# Substitutions in a minibinder against holo-[acyl-carrier-protein] synthase

The target is holo-[acyl-carrier-protein] synthase from Dehalococcoides mccartyi.

Target sequence: MLYTGTDIIEIRRIKAAQARWGKRFLNRIFTPAELSLCKDRLPSLAARFAAKEAVIKALSLPKNQSYSEIETLNLPDGQPSVNLYGQALAKAITLGIKQISVSLSHCREYAIAMVVAQD

Starting binder sequence: SRKFSKEEYAKADKEAERQRAETRAVARAQGLSEEEIDGYEFHKHYYTDRDGNLAVAGAQLLKQ

The predicted pose of the binder on its target:
């Protein structure tokens, strides 16, 4: 069975949240590895925010799901890869998920993520 | 771009094993057998943390 989720976000929403909340926003939402990978590149951060939302939709996670338990990094060949921790991981195991695939893209104004999970 | 020593990688790998054990514990709490848990692949991702130290992120997901 395939579980799918997609999310699109305005990149300026990430910029505005960072301007308003500073490092607290970044540290609450993104893992240290994601921050190291993306640095200050807003499109890269926005795409990974969209990936967290897409995973939440694909796995039917609750609205209060901790975003730091859903992490998108790169494999050595540059392909994006999703890591799950804590309650997000527990839900994937309960659903029998064996593989999660993610694709990221952005333009000047928007970032998008698409997630497919397979049992 | 800092190069890290063999000792720094060994420390990061020890932390990676701790993270792997934590992931396996979550799986056991969901009722998986050791054979099912052994079907997960563990992937390490090395990175340089905010203090300039070698760190690691790791997760275990099943392969198809």

Every structure and every change in binding described here is a computed prediction, unconfirmed by measurement.

## Variant 1

Problem. What does glutamate in place of His45, on the binder's first strand, do to the starting design?

Solution. It gives a far poorer predicted binder, so the starting design remains the current lead. His45 rests against the target's Leu73, whereas the variant has no reliable bound pose. That lone contact does not explain so large a drop.

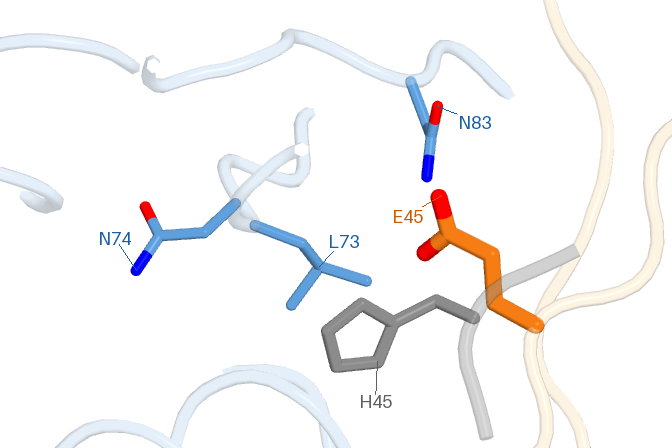
Glutamate in place of His45 near the target's Leu73, Asn74 and Asn83, with the old side chain gray, the new one orange and target residues blue. Each close-up shows one of several predicted models, with close polar atoms joined by dashes; the text counts only contacts that most of the models share.

## Variant 2

Problem. How does the binder fare with glutamate in place of Leu61, in its C-terminal loop?

Solution. This variant is a much poorer predicted binder and is dropped. Leu61 only grazes the target's Val82, and with glutamate no dependable complex emerges. Such slight contact leaves the cause unclear.

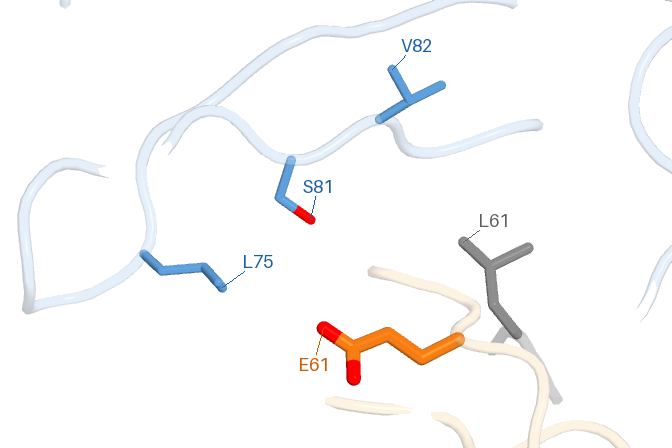
Glutamate in place of Leu61, with the target's Leu75, Ser81 and Val82.

## Variant 3

Problem. What follows from proline in place of Leu62, in the same loop?

Solution. The result is a far poorer predicted binder, which is set aside. Leu62 lies against the target's Lys98, while the variant cannot be placed with confidence. Proline restricts the backbone and lacks an amide hydrogen, which may keep this loop from fitting the target.

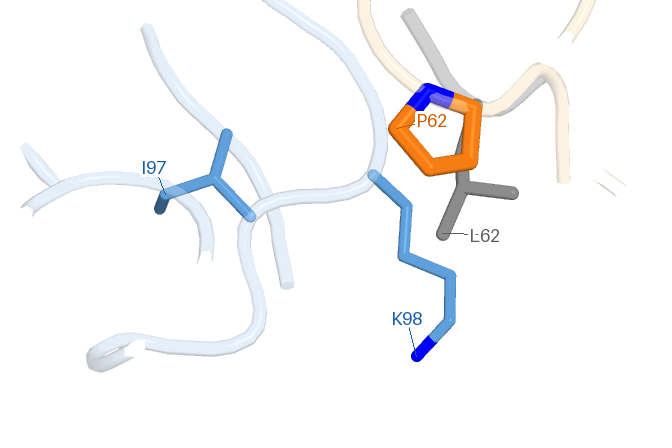
Proline in place of Leu62, with the target's Ile97 and Lys98.

## Variant 4

Problem. Suppose the first helix carries aspartate in place of Thr23. How does the variant compare?

Solution. It is a far better predicted binder and becomes the current lead. Thr23 touches the target's Leu89. Aspartate keeps that contact, adds Tyr85 and hydrogen-bonds to the backbone of Gly86. A short carboxylate is well suited to accepting a bond from a backbone amide, and it probably anchors the helix here.

Nearby contacts shift too. The binder's Val26 moves from the target's Leu89 and Ala90 to Gly86 and Gln87, binder Leu32 gains Ala90, and binder Gln30 loses Ile93.

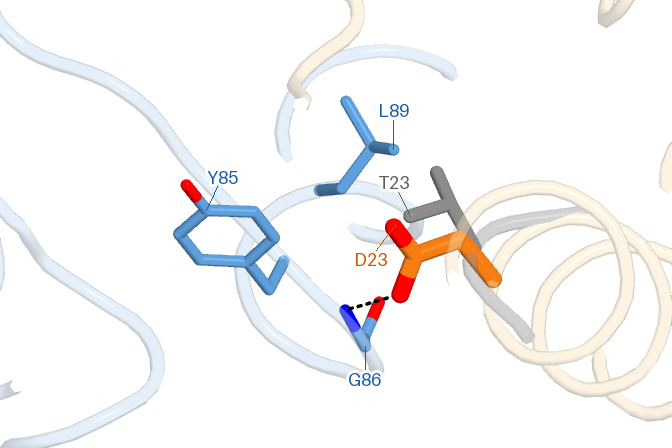
Aspartate in place of Thr23, with the target's Tyr85, Gly86 and Leu89 and the old binder laid onto the new pose.

## Variant 5

Problem. What is the combined effect of methionine in place of Glu36 in the second helix and, in loops, tryptophan in place of Tyr40 and aspartate in place of Lys63?

Solution. Together they make a much poorer predicted binder, and none is kept. Met36 settles against the target's Ile93, which glutamate only brushes. Trp40 meets Leu89, Ala92 and Ile93 but gives up tyrosine's packing and backbone hydrogen bond with Ile97. Asp63 hardly reaches the target's Lys98, where Lys63 both packs and pairs backbone to backbone. The lost hydrogen bonds may outweigh the added nonpolar contact, though no single substitution can be blamed.

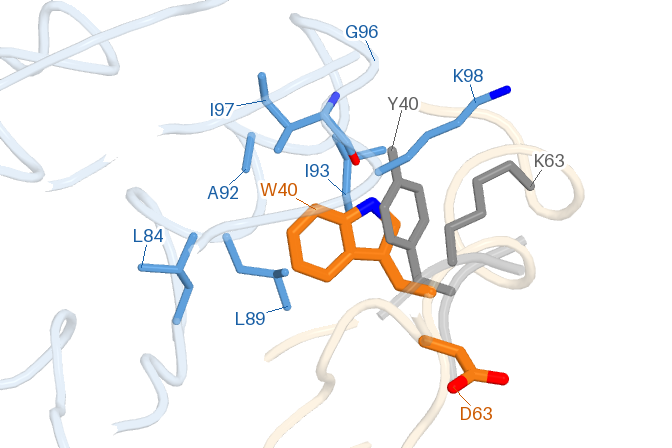
Tryptophan in place of Tyr40 and aspartate in place of Lys63, with target residues including Leu89, Ala92, Ile93, Ile97 and Lys98.

## Variant 6

Problem. What happens with glutamate in place of Leu32, in the loop between the binder's helices?

Solution. A far poorer predicted binder results, and leucine stays. Leu32 covers Ala90, Ile93 and Thr94 on a target helix, whereas the variant lacks a credible pose. A charge is probably costly against this largely nonpolar patch.

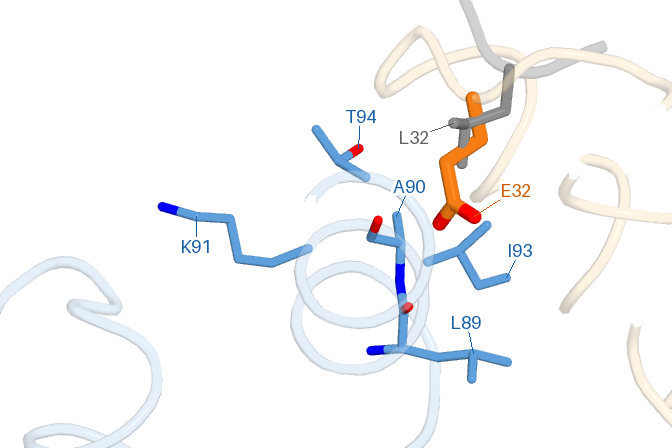
Glutamate in place of Leu32, laid onto the earlier design's pose, with target residues including Ala90, Ile93 and Thr94.

## Variant 7

Problem. Consider isoleucine in place of Val26 in the first helix, with alanine in place of Gly58 and isoleucine in place of Ala59 in the second strand. How do they fare?

Solution. The variant is a comparable predicted binder, so the current lead stands. Ile26 meets the target's Gly86 and Gln87 just as valine does, and position 58 still only skims Tyr85. Ile59 keeps the target's Asn83 but loses Tyr85. The extra bulk appears to find no new surface.

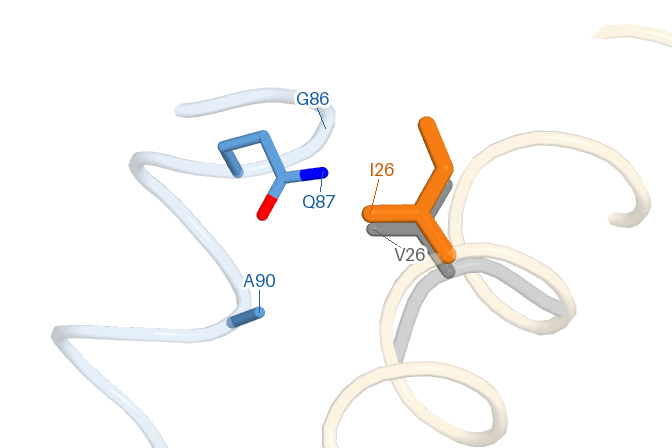
Isoleucine in place of Val26, with the target's Gly86, Gln87 and Ala90.

## Variant 8

Problem. What comes of isoleucine in place of Glu36, glutamate in place of His45 and, on the second strand, tyrosine in place of Gln60?

Solution. This combination is a better predicted binder, and all three substitutions pass into the current lead. Ile36, like glutamate, scarcely touches the target's Ile93. Glu45 trades histidine's packing on Leu73 for glancing contact with Leu73, Asn74 and Asn83. Tyr60 keeps glutamine's contact with Leu89, and the binder's Leu62 gains the target's Leu84.

An aromatic ring may suit Leu89 better than an amide does, but the credit cannot be divided. Glutamate at 45 hurt the prediction in variant 1, so its effect seems to depend on the rest of the binder.

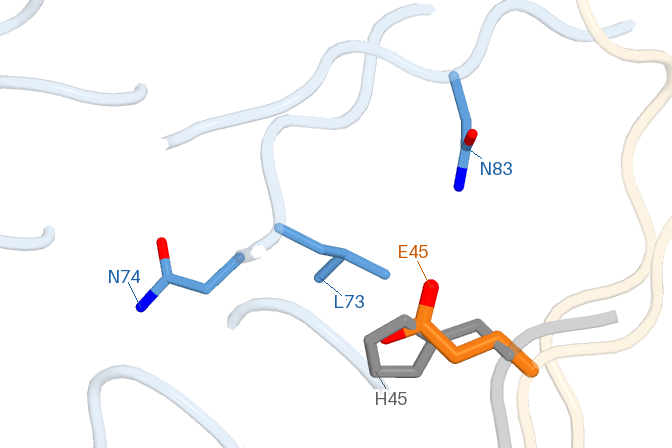
Glutamate in place of His45, with the target's Leu73, Asn74 and Asn83.

## Variant 9

Problem. How does serine in place of Asp23 affect the current lead?

Solution. It produces a much poorer predicted binder and is discarded. Asp23 packs against the target's Tyr85 and Leu89 and bonds to the Gly86 backbone, while the serine variant has no trustworthy pose. A hydroxyl, as on the original threonine, may lack the reach and charge to replace the carboxylate.

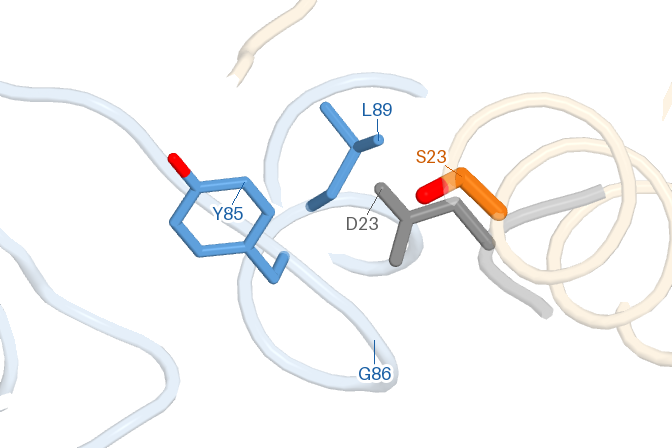
Serine in place of Asp23, with the target's Tyr85, Gly86 and Leu89.

## Variant 10

Problem. What is the effect of proline in place of Tyr60?

Solution. The variant is a far poorer predicted binder, so tyrosine is retained. Both residues touch the target's Leu89, and contacts alone do not account for the difference. Proline fits strands badly and may distort this one.

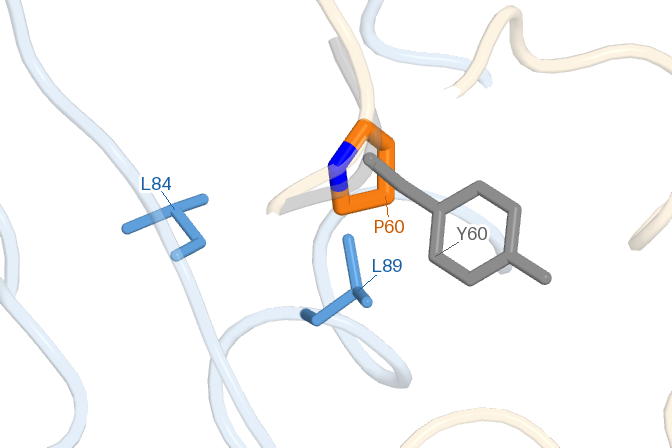
Proline in place of Tyr60, with the target's Leu84 and Leu89.

## Variant 11

Problem. How does the binder respond to tyrosine in place of Asp23, phenylalanine in place of Leu32 and methionine in place of Leu62?

Solution. It becomes a much poorer predicted binder, and the current lead is unchanged. No convincing pose remains to replace Asp23's bond to the target's Gly86, Leu32's packing on Ala90 and Ile93, or Leu62's on Leu84, Ala92 and Ile100. The rings may crowd their sites, but the three effects cannot be separated.

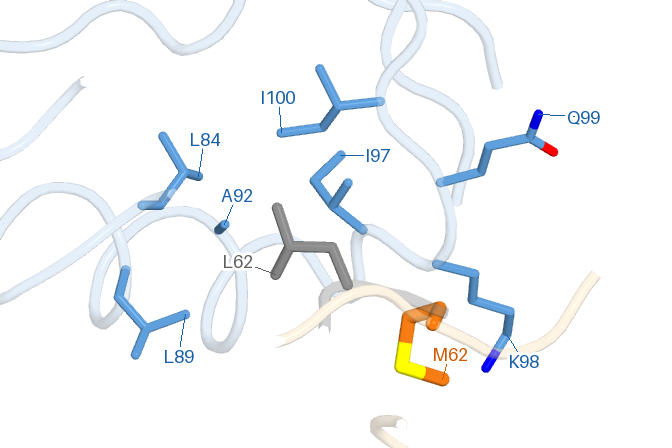
Methionine in place of Leu62, with target residues including Leu84, Ala92 and Ile100.

## Variant 12

Problem. Three loop positions change: tyrosine in place of Leu32, valine in place of Tyr40 and glutamate in place of Arg50. What results?

Solution. The set yields a far poorer predicted binder and is not adopted. The variant's placement is uncertain. In the current lead, Leu32 and Tyr40 share the target's Ile93, and Tyr40 bonds to the Ile97 backbone, which valine's side chain cannot do. Arg50 lies along the target's Leu35, Ser36 and Lys39 and forms a salt bridge with Asp40, which glutamate would be expected to repel. Any of these changes could contribute.

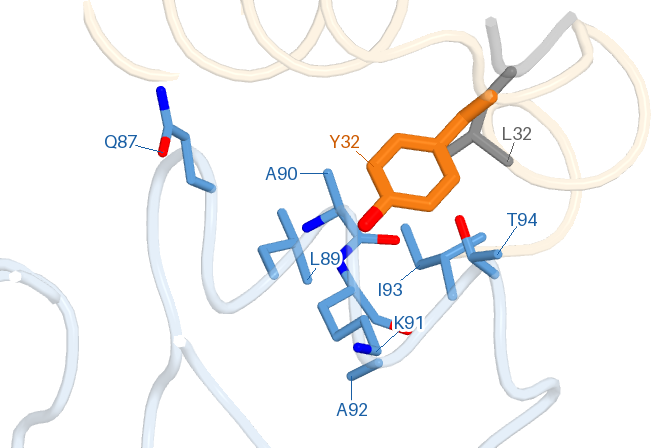
Tyrosine in place of Leu32, laid onto the earlier design's pose, with target residues including Ala90, Ile93 and Thr94.

## Variant 13

Problem. What about phenylalanine in place of Asp49 on the first strand, methionine in place of Arg50 and asparagine in place of the terminal Gln64?

Solution. This is a much poorer predicted binder, and it goes no further. Asp49 has only marginal contact with the target's Ser36, and Gln64 leans on Lys98, but the variant has no secure pose to compare. Uncharged methionine cannot keep Arg50's salt bridge to the target's Asp40, a plausible cause that is not tested alone.

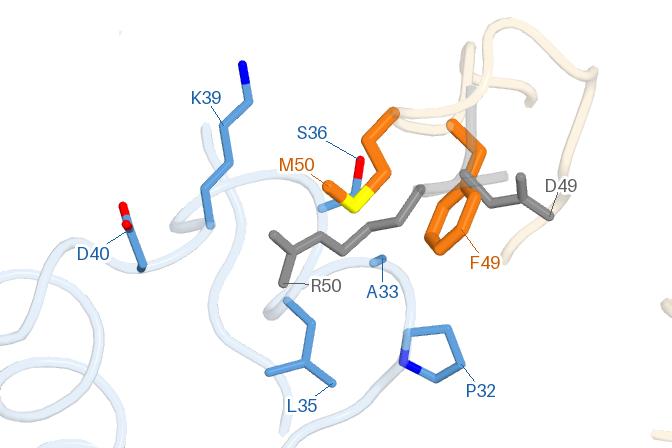
Methionine in place of Arg50 and phenylalanine in place of Asp49, with target residues including Leu35, Ser36, Lys39 and Asp40.

## Variant 14

Problem. What does proline in place of Leu62 do in the current lead?

Solution. As in variant 3, it makes a far poorer predicted binder, and leucine is kept. Leu62 nestles among the target's Leu84, Ala92 and Ile100, whereas proline rests on Lys98. The binder's Lys63 loses its backbone pairing with Lys98, and Ala59 leaves the target's Tyr85.

Binder Gln19 gains Tyr85, and Arg50 and Gly58 gain backbone hydrogen bonds to the target's Ser36 and Asn83, respectively. These apparently do not make up for the vacated nonpolar site and disturbed loop.

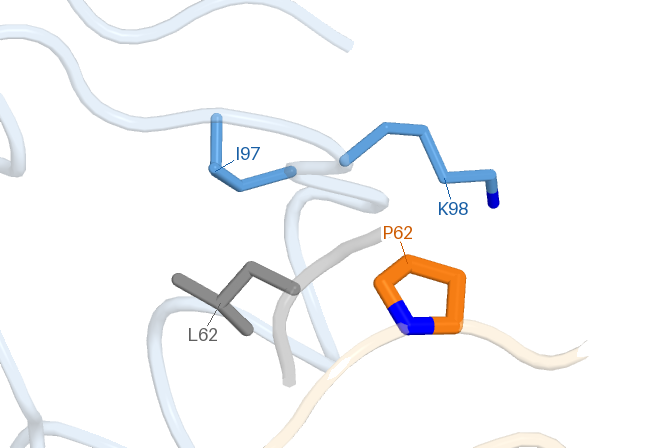
Proline in place of Leu62, with the target's Ile97 and Lys98 and the old binder laid onto the new pose.

## Variant 15

Problem. How does phenylalanine in place of Asp23 compare?

Solution. A much poorer predicted binder emerges, so aspartate stays. The variant cannot be reliably positioned. Although the target's Tyr85 and Leu89 might seem to invite a ring, phenylalanine cannot reproduce aspartate's hydrogen bond to Gly86 and may be too bulky.

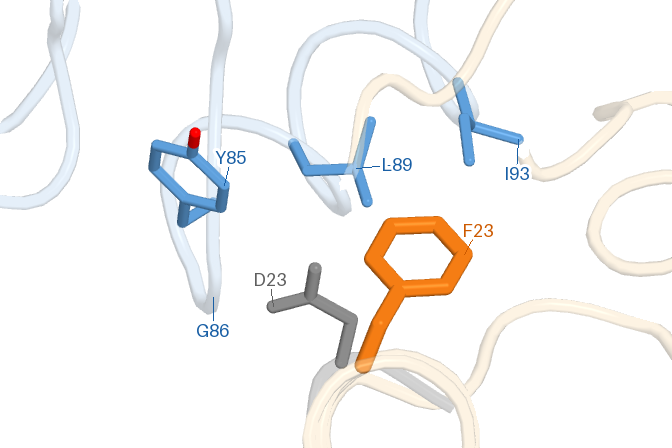
Phenylalanine in place of Asp23, laid onto the earlier design's pose, with the target's Tyr85, Gly86, Leu89 and Ile93.

## Variant 16

Problem. What does isoleucine in place of Val26 do on its own?

Solution. It is neither a better nor a poorer predicted binder, and valine remains. Both side chains sit against the target's Gly86 and Gln87, so the additional carbon seems to add nothing useful.

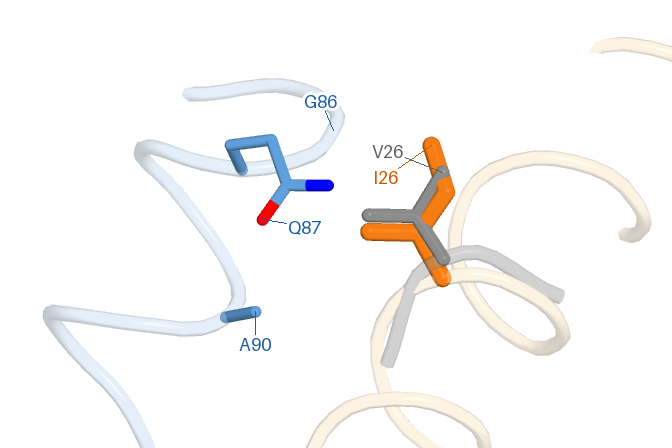
Isoleucine in place of Val26, with the target's Gly86, Gln87 and Ala90.

## The final design and what the target favors

The best design is variant 8, with aspartate in place of Thr23, isoleucine in place of Glu36, glutamate in place of His45 and tyrosine in place of Gln60. It is a far better predicted binder than the start, with a confidently modelled interface.

Final sequence: SRKFSKEEYAKADKEAERQRAEDRAVARAQGLSEEIIDGYEFHKEYYTDRDGNLAVAGAYLLKQ

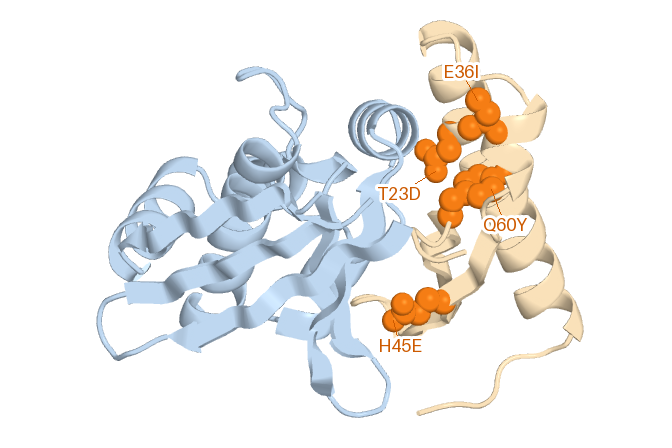
The whole final complex, with the target pale blue, the binder pale orange and side chains that differ from the start as orange spheres.

The predictions most clearly favor aspartate at binder position 23, bonding to the target's Gly86 backbone. They also favor leucine at 32, against Ala90 and Ile93, and at 62, among Leu84, Ala92 and Ile100. Valine and isoleucine serve equally at 26.

Evidence from combined substitutions is less certain, but supports tyrosine at 40 for the target's Ile97 backbone, arginine at 50 for Asp40, tyrosine at 60 against Leu89, and lysine at 63 with its backbone paired to Lys98. The binder's Tyr47, never varied, packs on the target's Pro32, Ala33 and Ser36 and bonds to the Ala33 backbone.

The predictions argue against hydroxyl or aromatic side chains at binder position 23, glutamate at 32 or 61, and proline at 60 or 62.